Antibody Fv variants against a Burkholderiales transposon protein

Target, the protein annotated as Transposon (possibly one domain of it): MHPLFTDAEHTALQANGQQSRQCHNFDPMPVVKLFTPDANGTWLLSEIDPDDPDRAYGLCDVGIGMPELGWVSLQELAEVRGPMRMPIARDMHFRARKTLNAYARDARLAGGIVM

Starting Fv, with heavy chain (HC) and light chain (LC) each numbered sequentially: VH: EVQLVESGGGLIQPGGSLRLSCAASGLNISNKLMSWVRQAPGKGLEWVSVIMREDITKYADSVKGRFTISRDNSKNTLYLQMNSLRAEDTAVYYCARMGGDENSWGQGTLVTVSS VL: DIQMTQSPSSLSASVGDRVTITCQASQDIDAVYNWYQQKPGKAPKLLIYDASNLHTGVPSRFSGSGSGTDFTFTISSLQPEDIATYYCQQMYDGPSTFGQGTRLEIK

Every structure and binding effect described here was predicted by computer, not measured.

1. My guess from the modelling is that HC G99→T, in CDR-H3, strengthened binding. Neither residue kept steady contact with the target, but HC M52 gained contact with target M84, and HC K58 hydrogen-bonded to that methionine's backbone. The benefit looked indirect, perhaps because replacing a flexible glycine steadied the loop. This variant became the template.

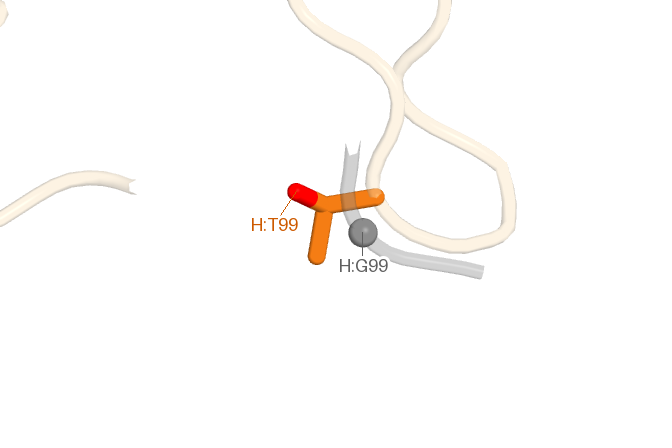
HC G99→T, with no target residue near enough to draw; close-ups show old side chains in gray, new ones in orange and target residues in blue. Dashes in these pictures mark polar contacts in a single prediction; only those that persist from model to model count as bonds in the text.

2. The predicted affinity conferred by LC V32→T (CDR-L1) with LC D93→L (CDR-L3) exceeded the template's. LC T32 lay against target M84 and R85, where valine had made no lasting contact. LC D93 had touched only target R85, whereas leucine also reached M86 and formed a backbone-to-backbone hydrogen bond with M84. Leucine plausibly suited this methionine-rich loop, though the changes could not be credited separately. HC E54 gained a salt bridge to target K33, while HC M52 lost contacts. Both changes were kept.

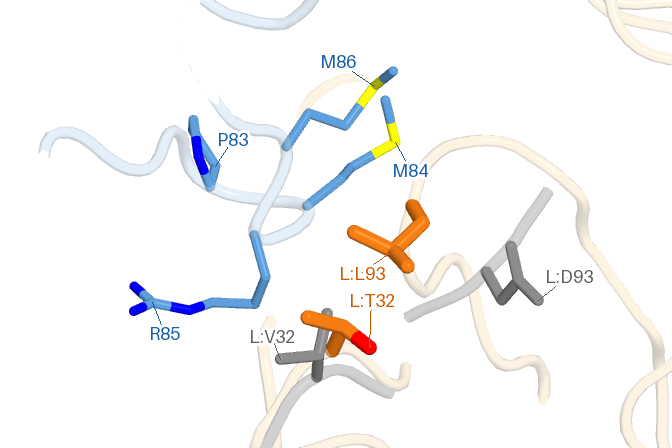
LC V32→T and D93→L beside target P83, M84, R85 and M86, with the old binder laid onto the new pose.

3. Adding HC L33→A (CDR-H1) and LC M91→Q (CDR-L3) was expected to make binding much weaker. HC L33 had rested against target D38 and M84, and LC M91 against M84 too. The variant could not be placed reliably on the target, so there were no new contacts to read and no telling which change was responsible. The template stayed.

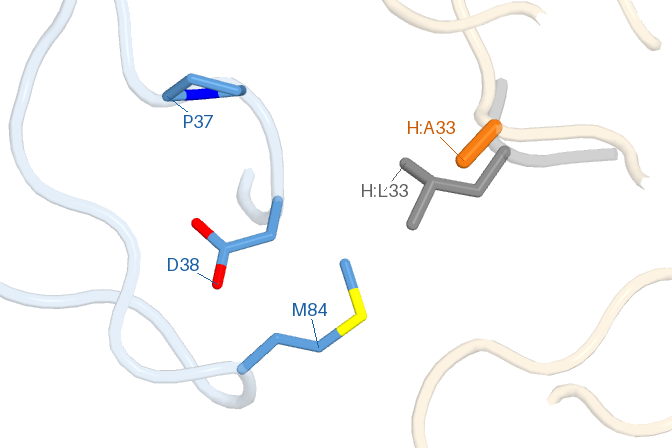
HC L33→A near target P37, D38 and M84, with the variant laid onto the earlier pose.

4. The binder bearing LC I29→V, in CDR-L1, was predicted to stick about as well as the template. Neither side chain engaged the target, and although LC T32 lost touch with target R85, trimming one carbon here seemed to matter little. The change was not kept.

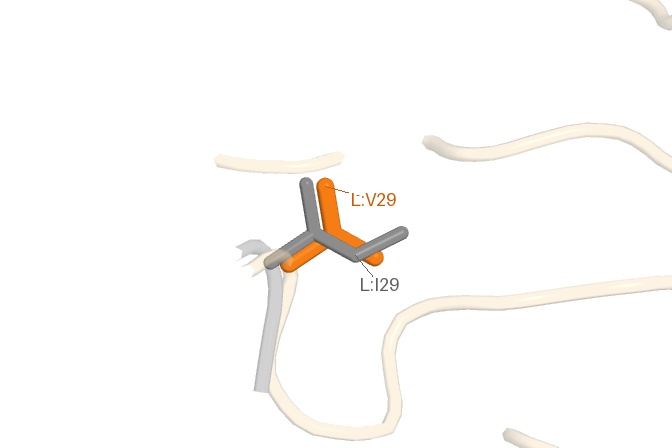
LC I29→V, with no target residue close enough to draw.

5. Going by the prediction, HC L33→A on its own greatly weakened binding. No trustworthy pose emerged, so this change was enough to reproduce the result of variant 3. I infer that this particular template depended on leucine's contacts with target D38 and M84, or on its support of neighboring loops. Leucine stayed.

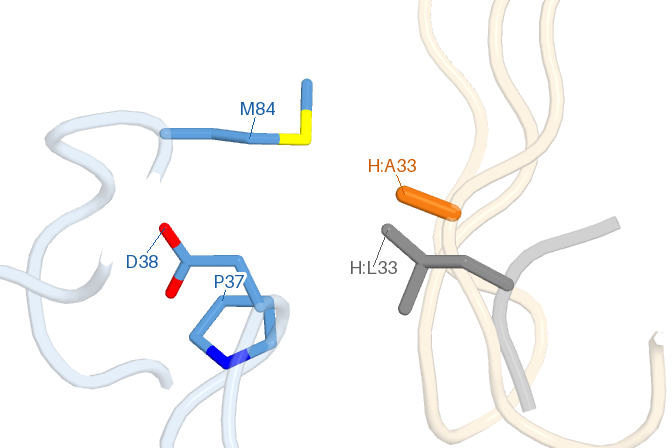
HC L33→A alongside target P37, D38 and M84.

6. The computed affinity with HC I56→T (CDR-H2) and LC T32→V trailed the template's by a wide margin. Isoleucine had covered target F35 and P37, but the smaller, more polar threonine reached only P37. LC V32 gave up threonine's contacts with target M84 and R85, and LC D30 lost its salt bridge to R85. Losing nonpolar cover on the phenylalanine could have been costly, but the pair left the blame unassigned. Both changes were dropped.

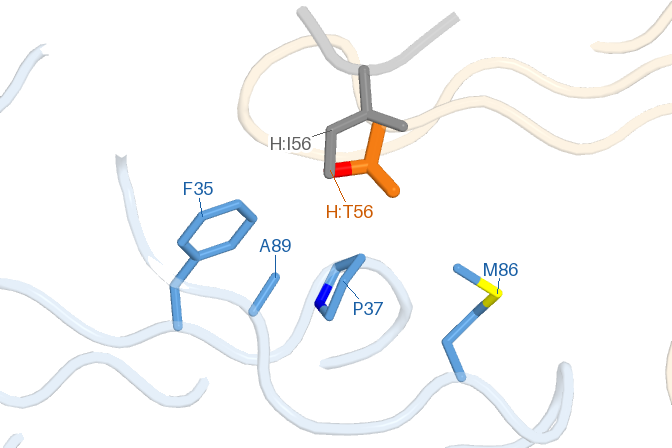
HC I56→T with target F35, P37, M86 and A89.

7. Putting HC R53→Y into CDR-H2 was predicted to make binding far weaker. Arginine had lain against target F35, P37 and N40 while hydrogen-bonding to T42 and the backbone of T36, A39 and G41. With tyrosine, no dependable pose was found. A rigid ring with one hydroxyl probably could not replace a flexible side chain that donates hydrogen bonds in several directions. The template was unchanged.

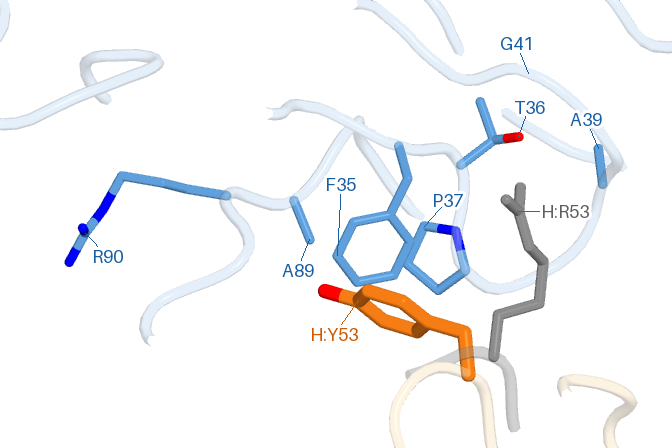
HC R53→Y among target F35, T36, P37, A39 and G41, with the variant laid onto the earlier pose.

8. The binder carrying LC T32→D was modelled as sticking far worse than the template. Threonine had touched target M84 and R85, whereas aspartate only grazed R85. The salt bridges from LC D30 to target R85 and from HC E54 to target K33 also disappeared. An acid near an arginine can look attractive, but this one formed no ion pair and may have repelled LC D30. It was discarded.

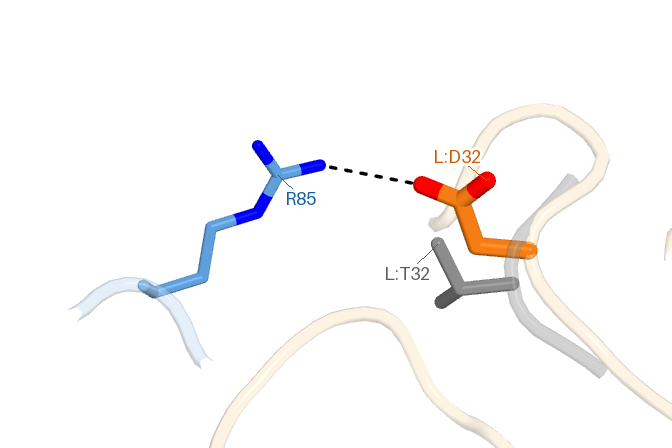
LC T32→D next to target R85, with the old binder laid onto the new pose.

9. My reading of the prediction is that HC R53→Q with LC M91→L sharply weakened binding. The changes replaced the arginine bonded into the target's T36–G41 loop and a methionine touching target M84, and the resulting pose was too uncertain to interpret. Variant 7 made me suspect the loss of arginine, but the leucine was not tested alone. Neither change was retained.

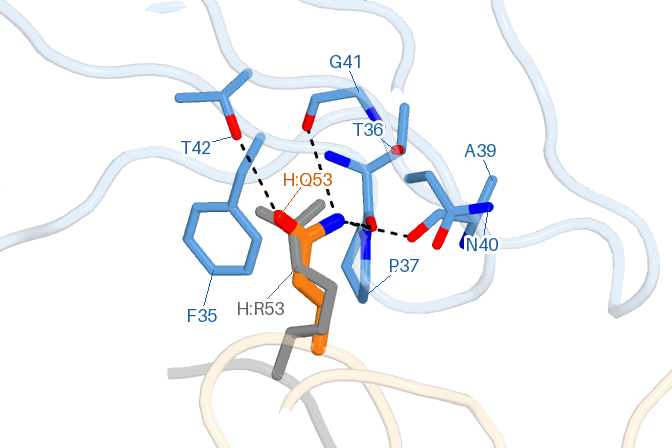
HC R53→Q by target F35, T36, P37, A39, N40, G41 and T42.

10. The affinity predicted for LC L93→F fell far below the template's. Phenylalanine still touched target R85, but lost leucine's contact with M86 and the backbone hydrogen bond to M84. HC L33 also let go of target M84, and HC E54 of target K33. The bulkier ring probably kept CDR-L3 from sitting close enough to pair backbones, so leucine remained.

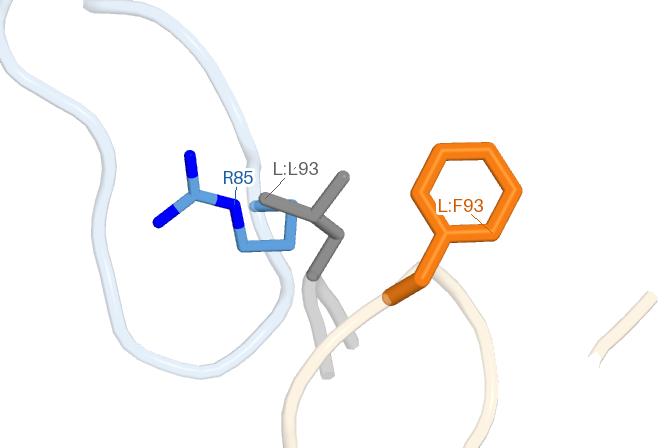
LC L93→F beside target R85, with the old binder laid onto the new pose.

11. Introducing HC L33→K and HC R53→T was expected to make binding weaker. The Fv adopted a different pose, abandoning these positions' contacts with the target's F35–T42 stretch and M84. HC K33 instead touched target H24 and hydrogen-bonded to S20 and the backbone of C23 and F26, while HC T53 met target Y57 and W71. These new contacts apparently did not make up for the old ones, and the template stood.

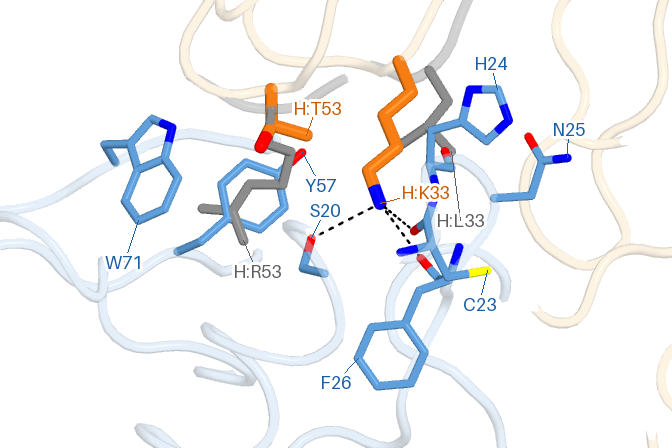
HC L33→K and R53→T near target S20, C23, H24, F26, Y57 and W71, with the old binder laid onto the new pose.

12. The binder bearing LC M91→Q and LC P95→K, both in CDR-L3, was predicted to stick better than the template. Glutamine preserved methionine's contact with target M84, and position 95 had no steady contact before or after. Hydrogen bonds appeared between the backbones of HC R53 and target P37, and from the LC D30 backbone to target R85, while some nearby packing was lost. Removing proline may have let the loop settle differently, though the pair did not isolate that effect. This became the template.

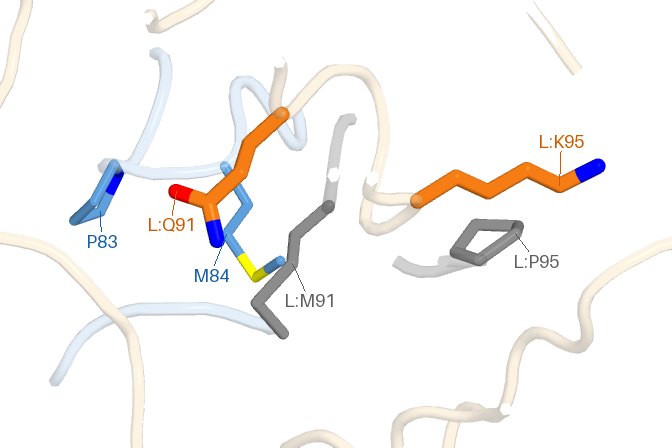
LC M91→Q and P95→K with target P83 and M84.

13. My guess from the computed result is that HC L33→A, on this template, strengthened binding. Alanine gave up leucine's contact with target D38 but kept M84, which now also touched HC V50 in CDR-H2. The smaller side chain may have let the methionine nestle further in. This variant differed from variant 3 only by LC P95→K, so that change evidently determined whether alanine was tolerated alongside LC Q91, although the contacts did not show how. Alanine was carried forward.

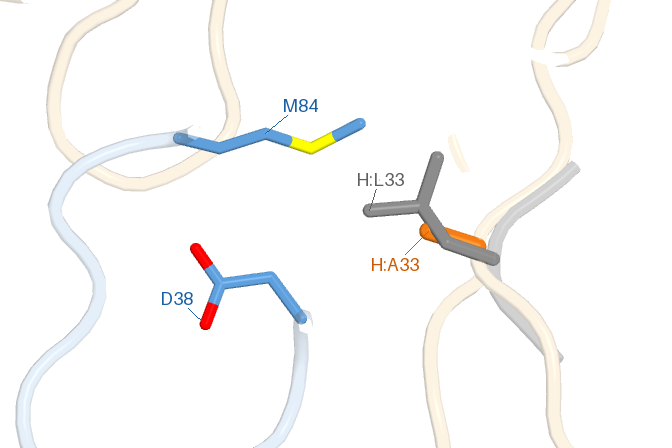
HC L33→A with target D38 and M84.

14. The modelled affinity with HC R53→Q and LC D50→S (CDR-L2) trailed the template's. Glutamine kept much of arginine's hold on target F35, T36, P37 and A39, but lost the hydrogen bonds to G41 and T42, probably for lack of reach and donors. Serine removed the salt bridge from LC D50 to target R85, and LC T32 stopped hydrogen-bonding to that arginine. Either change could have caused the decline, and neither was kept.

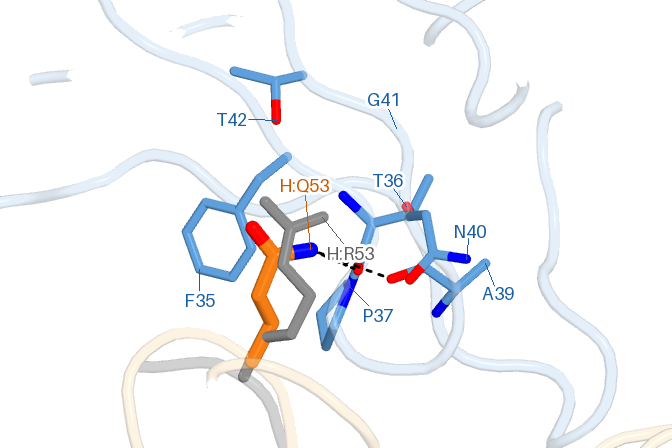
HC R53→Q against target F35, T36, P37, A39, G41 and T42.

15. Adding HC N28→T (CDR-H1) and HC T99→I was predicted to make little difference to binding. HC position 28 stayed clear of the target either way. HC T99 by now touched target P83, and isoleucine extended that contact to M84, but the added nonpolar surface brought no evident gain. The template was retained.

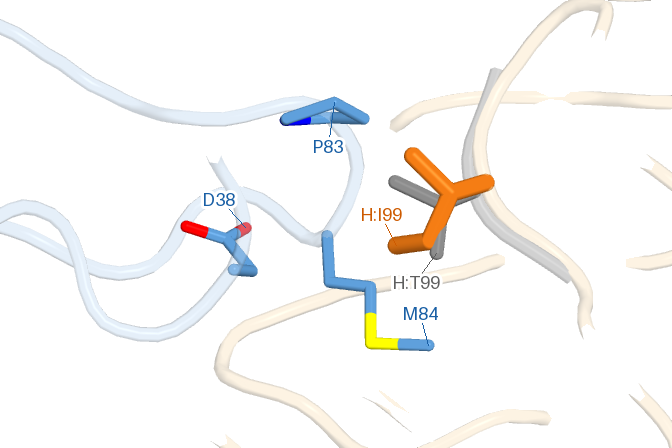
HC T99→I near target D38, P83 and M84.

16. The binder with HC T99→S was expected to stick about as well as the template. Serine only brushed target D38 and P83, where threonine had rested against P83. Taken with variants 1 and 15, this suggested that having a side chain here mattered more than its exact packing. Threonine stayed.

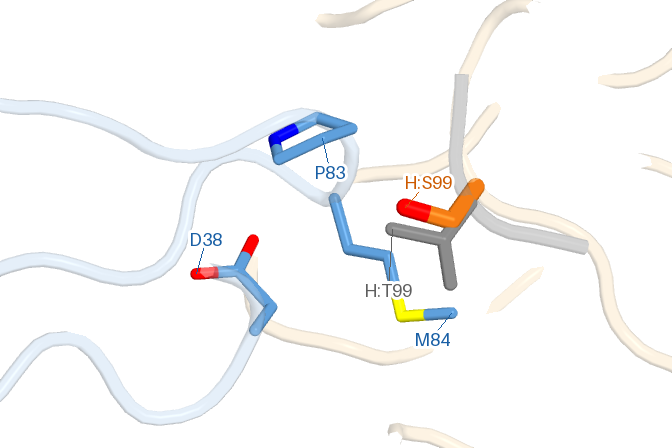
HC T99→S near target D38, P83 and M84.

17. As far as the prediction went, LC T32→V left binding essentially unchanged. In this template, threonine had hydrogen-bonded to target R85 and the backbone of P83. Valine, similar in shape but lacking the hydroxyl, simply leaned on R85, while HC V50 and LC Q91 lost contact with target M84. The contacts did not explain why these losses cost so little. The result pointed toward HC I56→T as the problem in variant 6, although the templates differed. Valine was not adopted.

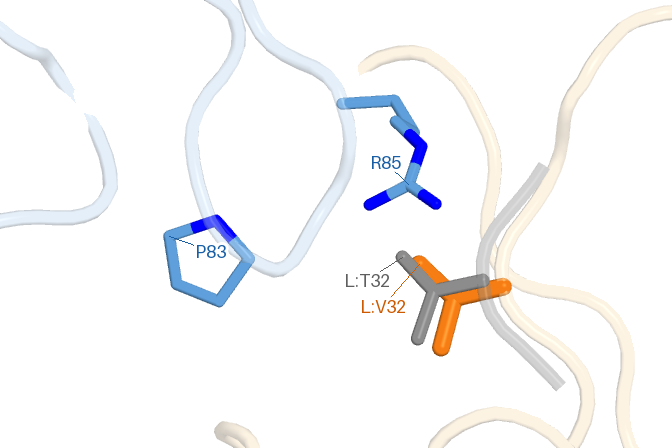
LC T32→V beside target P83 and R85.

18. The predicted affinity conferred by HC I56→Y with HC G100→Y (CDR-H3) was lower than the template's. HC Y56 preserved isoleucine's contacts with target F35 and P37 and added A89. HC G100 had skimmed target P83, but tyrosine made no lasting contact, and HC T99 lost P83 as well. The bulk at position 100 may have displaced CDR-H3, though neither change was tested separately. Both were dropped.

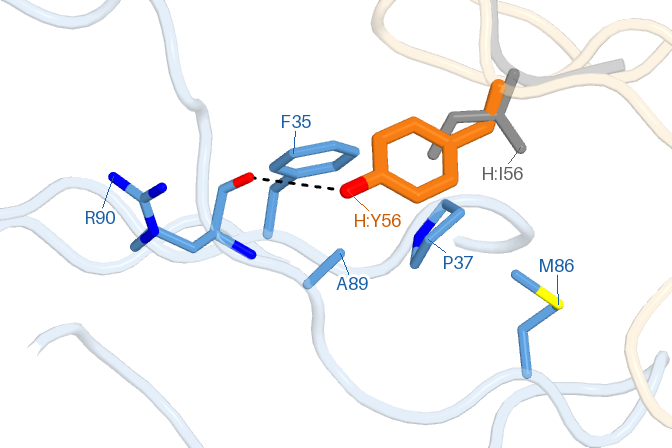
HC I56→Y with target F35, P37, M86, A89 and R90.

The best design overall was variant 13, carrying HC L33→A and G99→T with LC V32→T, M91→Q, D93→L and P95→K. It had a confidently modelled interface and was predicted to bind far better than the starting Fv.

Final sequence: VH: EVQLVESGGGLIQPGGSLRLSCAASGLNISNKAMSWVRQAPGKGLEWVSVIMREDITKYADSVKGRFTISRDNSKNTLYLQMNSLRAEDTAVYYCARMTGDENSWGQGTLVTVSS VL: DIQMTQSPSSLSASVGDRVTITCQASQDIDATYNWYQQKPGKAPKLLIYDASNLHTGVPSRFSGSGSGTDFTFTISSLQPEDIATYYCQQQYLGKSTFGQGTRLEIK

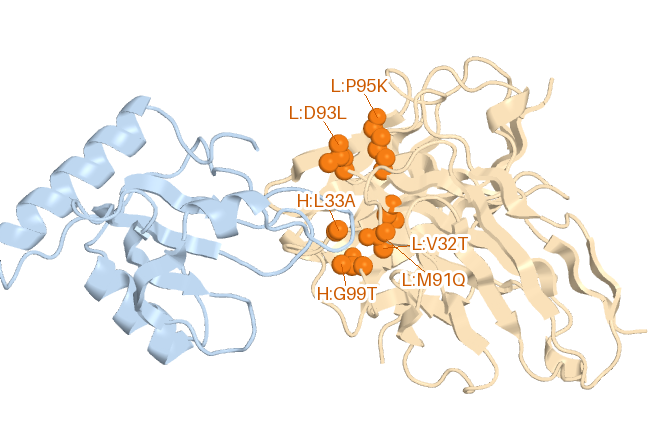
The final complex, with the target in pale blue, the binder in pale orange and side chains that differ from the start as orange spheres.

For this target, the predictions favored holding two patches at once. The first, around target F35–T42, called for arginine at HC 53 to hydrogen-bond into the loop; every variant that replaced it lost ground. Nonpolar HC M52 and I56 covered target P37, with I56 also on F35, and acidic HC E54 paired with target K33 despite lying near target D91.

The second patch was the target's P83–M86 loop. HC A33, HC V50 and LC Q91 surrounded target M84, whose backbone paired with LC L93 and G94, while HC M52 and K58 lay against target M86. Target R85 was met by acidic LC D50, aromatic LC Y92, the LC D30 backbone and LC T32. The predictions favored leucine at LC 93 and a small uncharged residue at LC 32, and accepted threonine, serine or isoleucine at HC 99 about equally.

They argued against aspartate at LC 32, phenylalanine at LC 93 and a return to glycine at HC 99, and less clearly against threonine at HC 56 or tyrosine at HC 100. Alanine at HC 33 was favored only with LC Q91 and K95 in place, and should be avoided while LC 95 is still proline.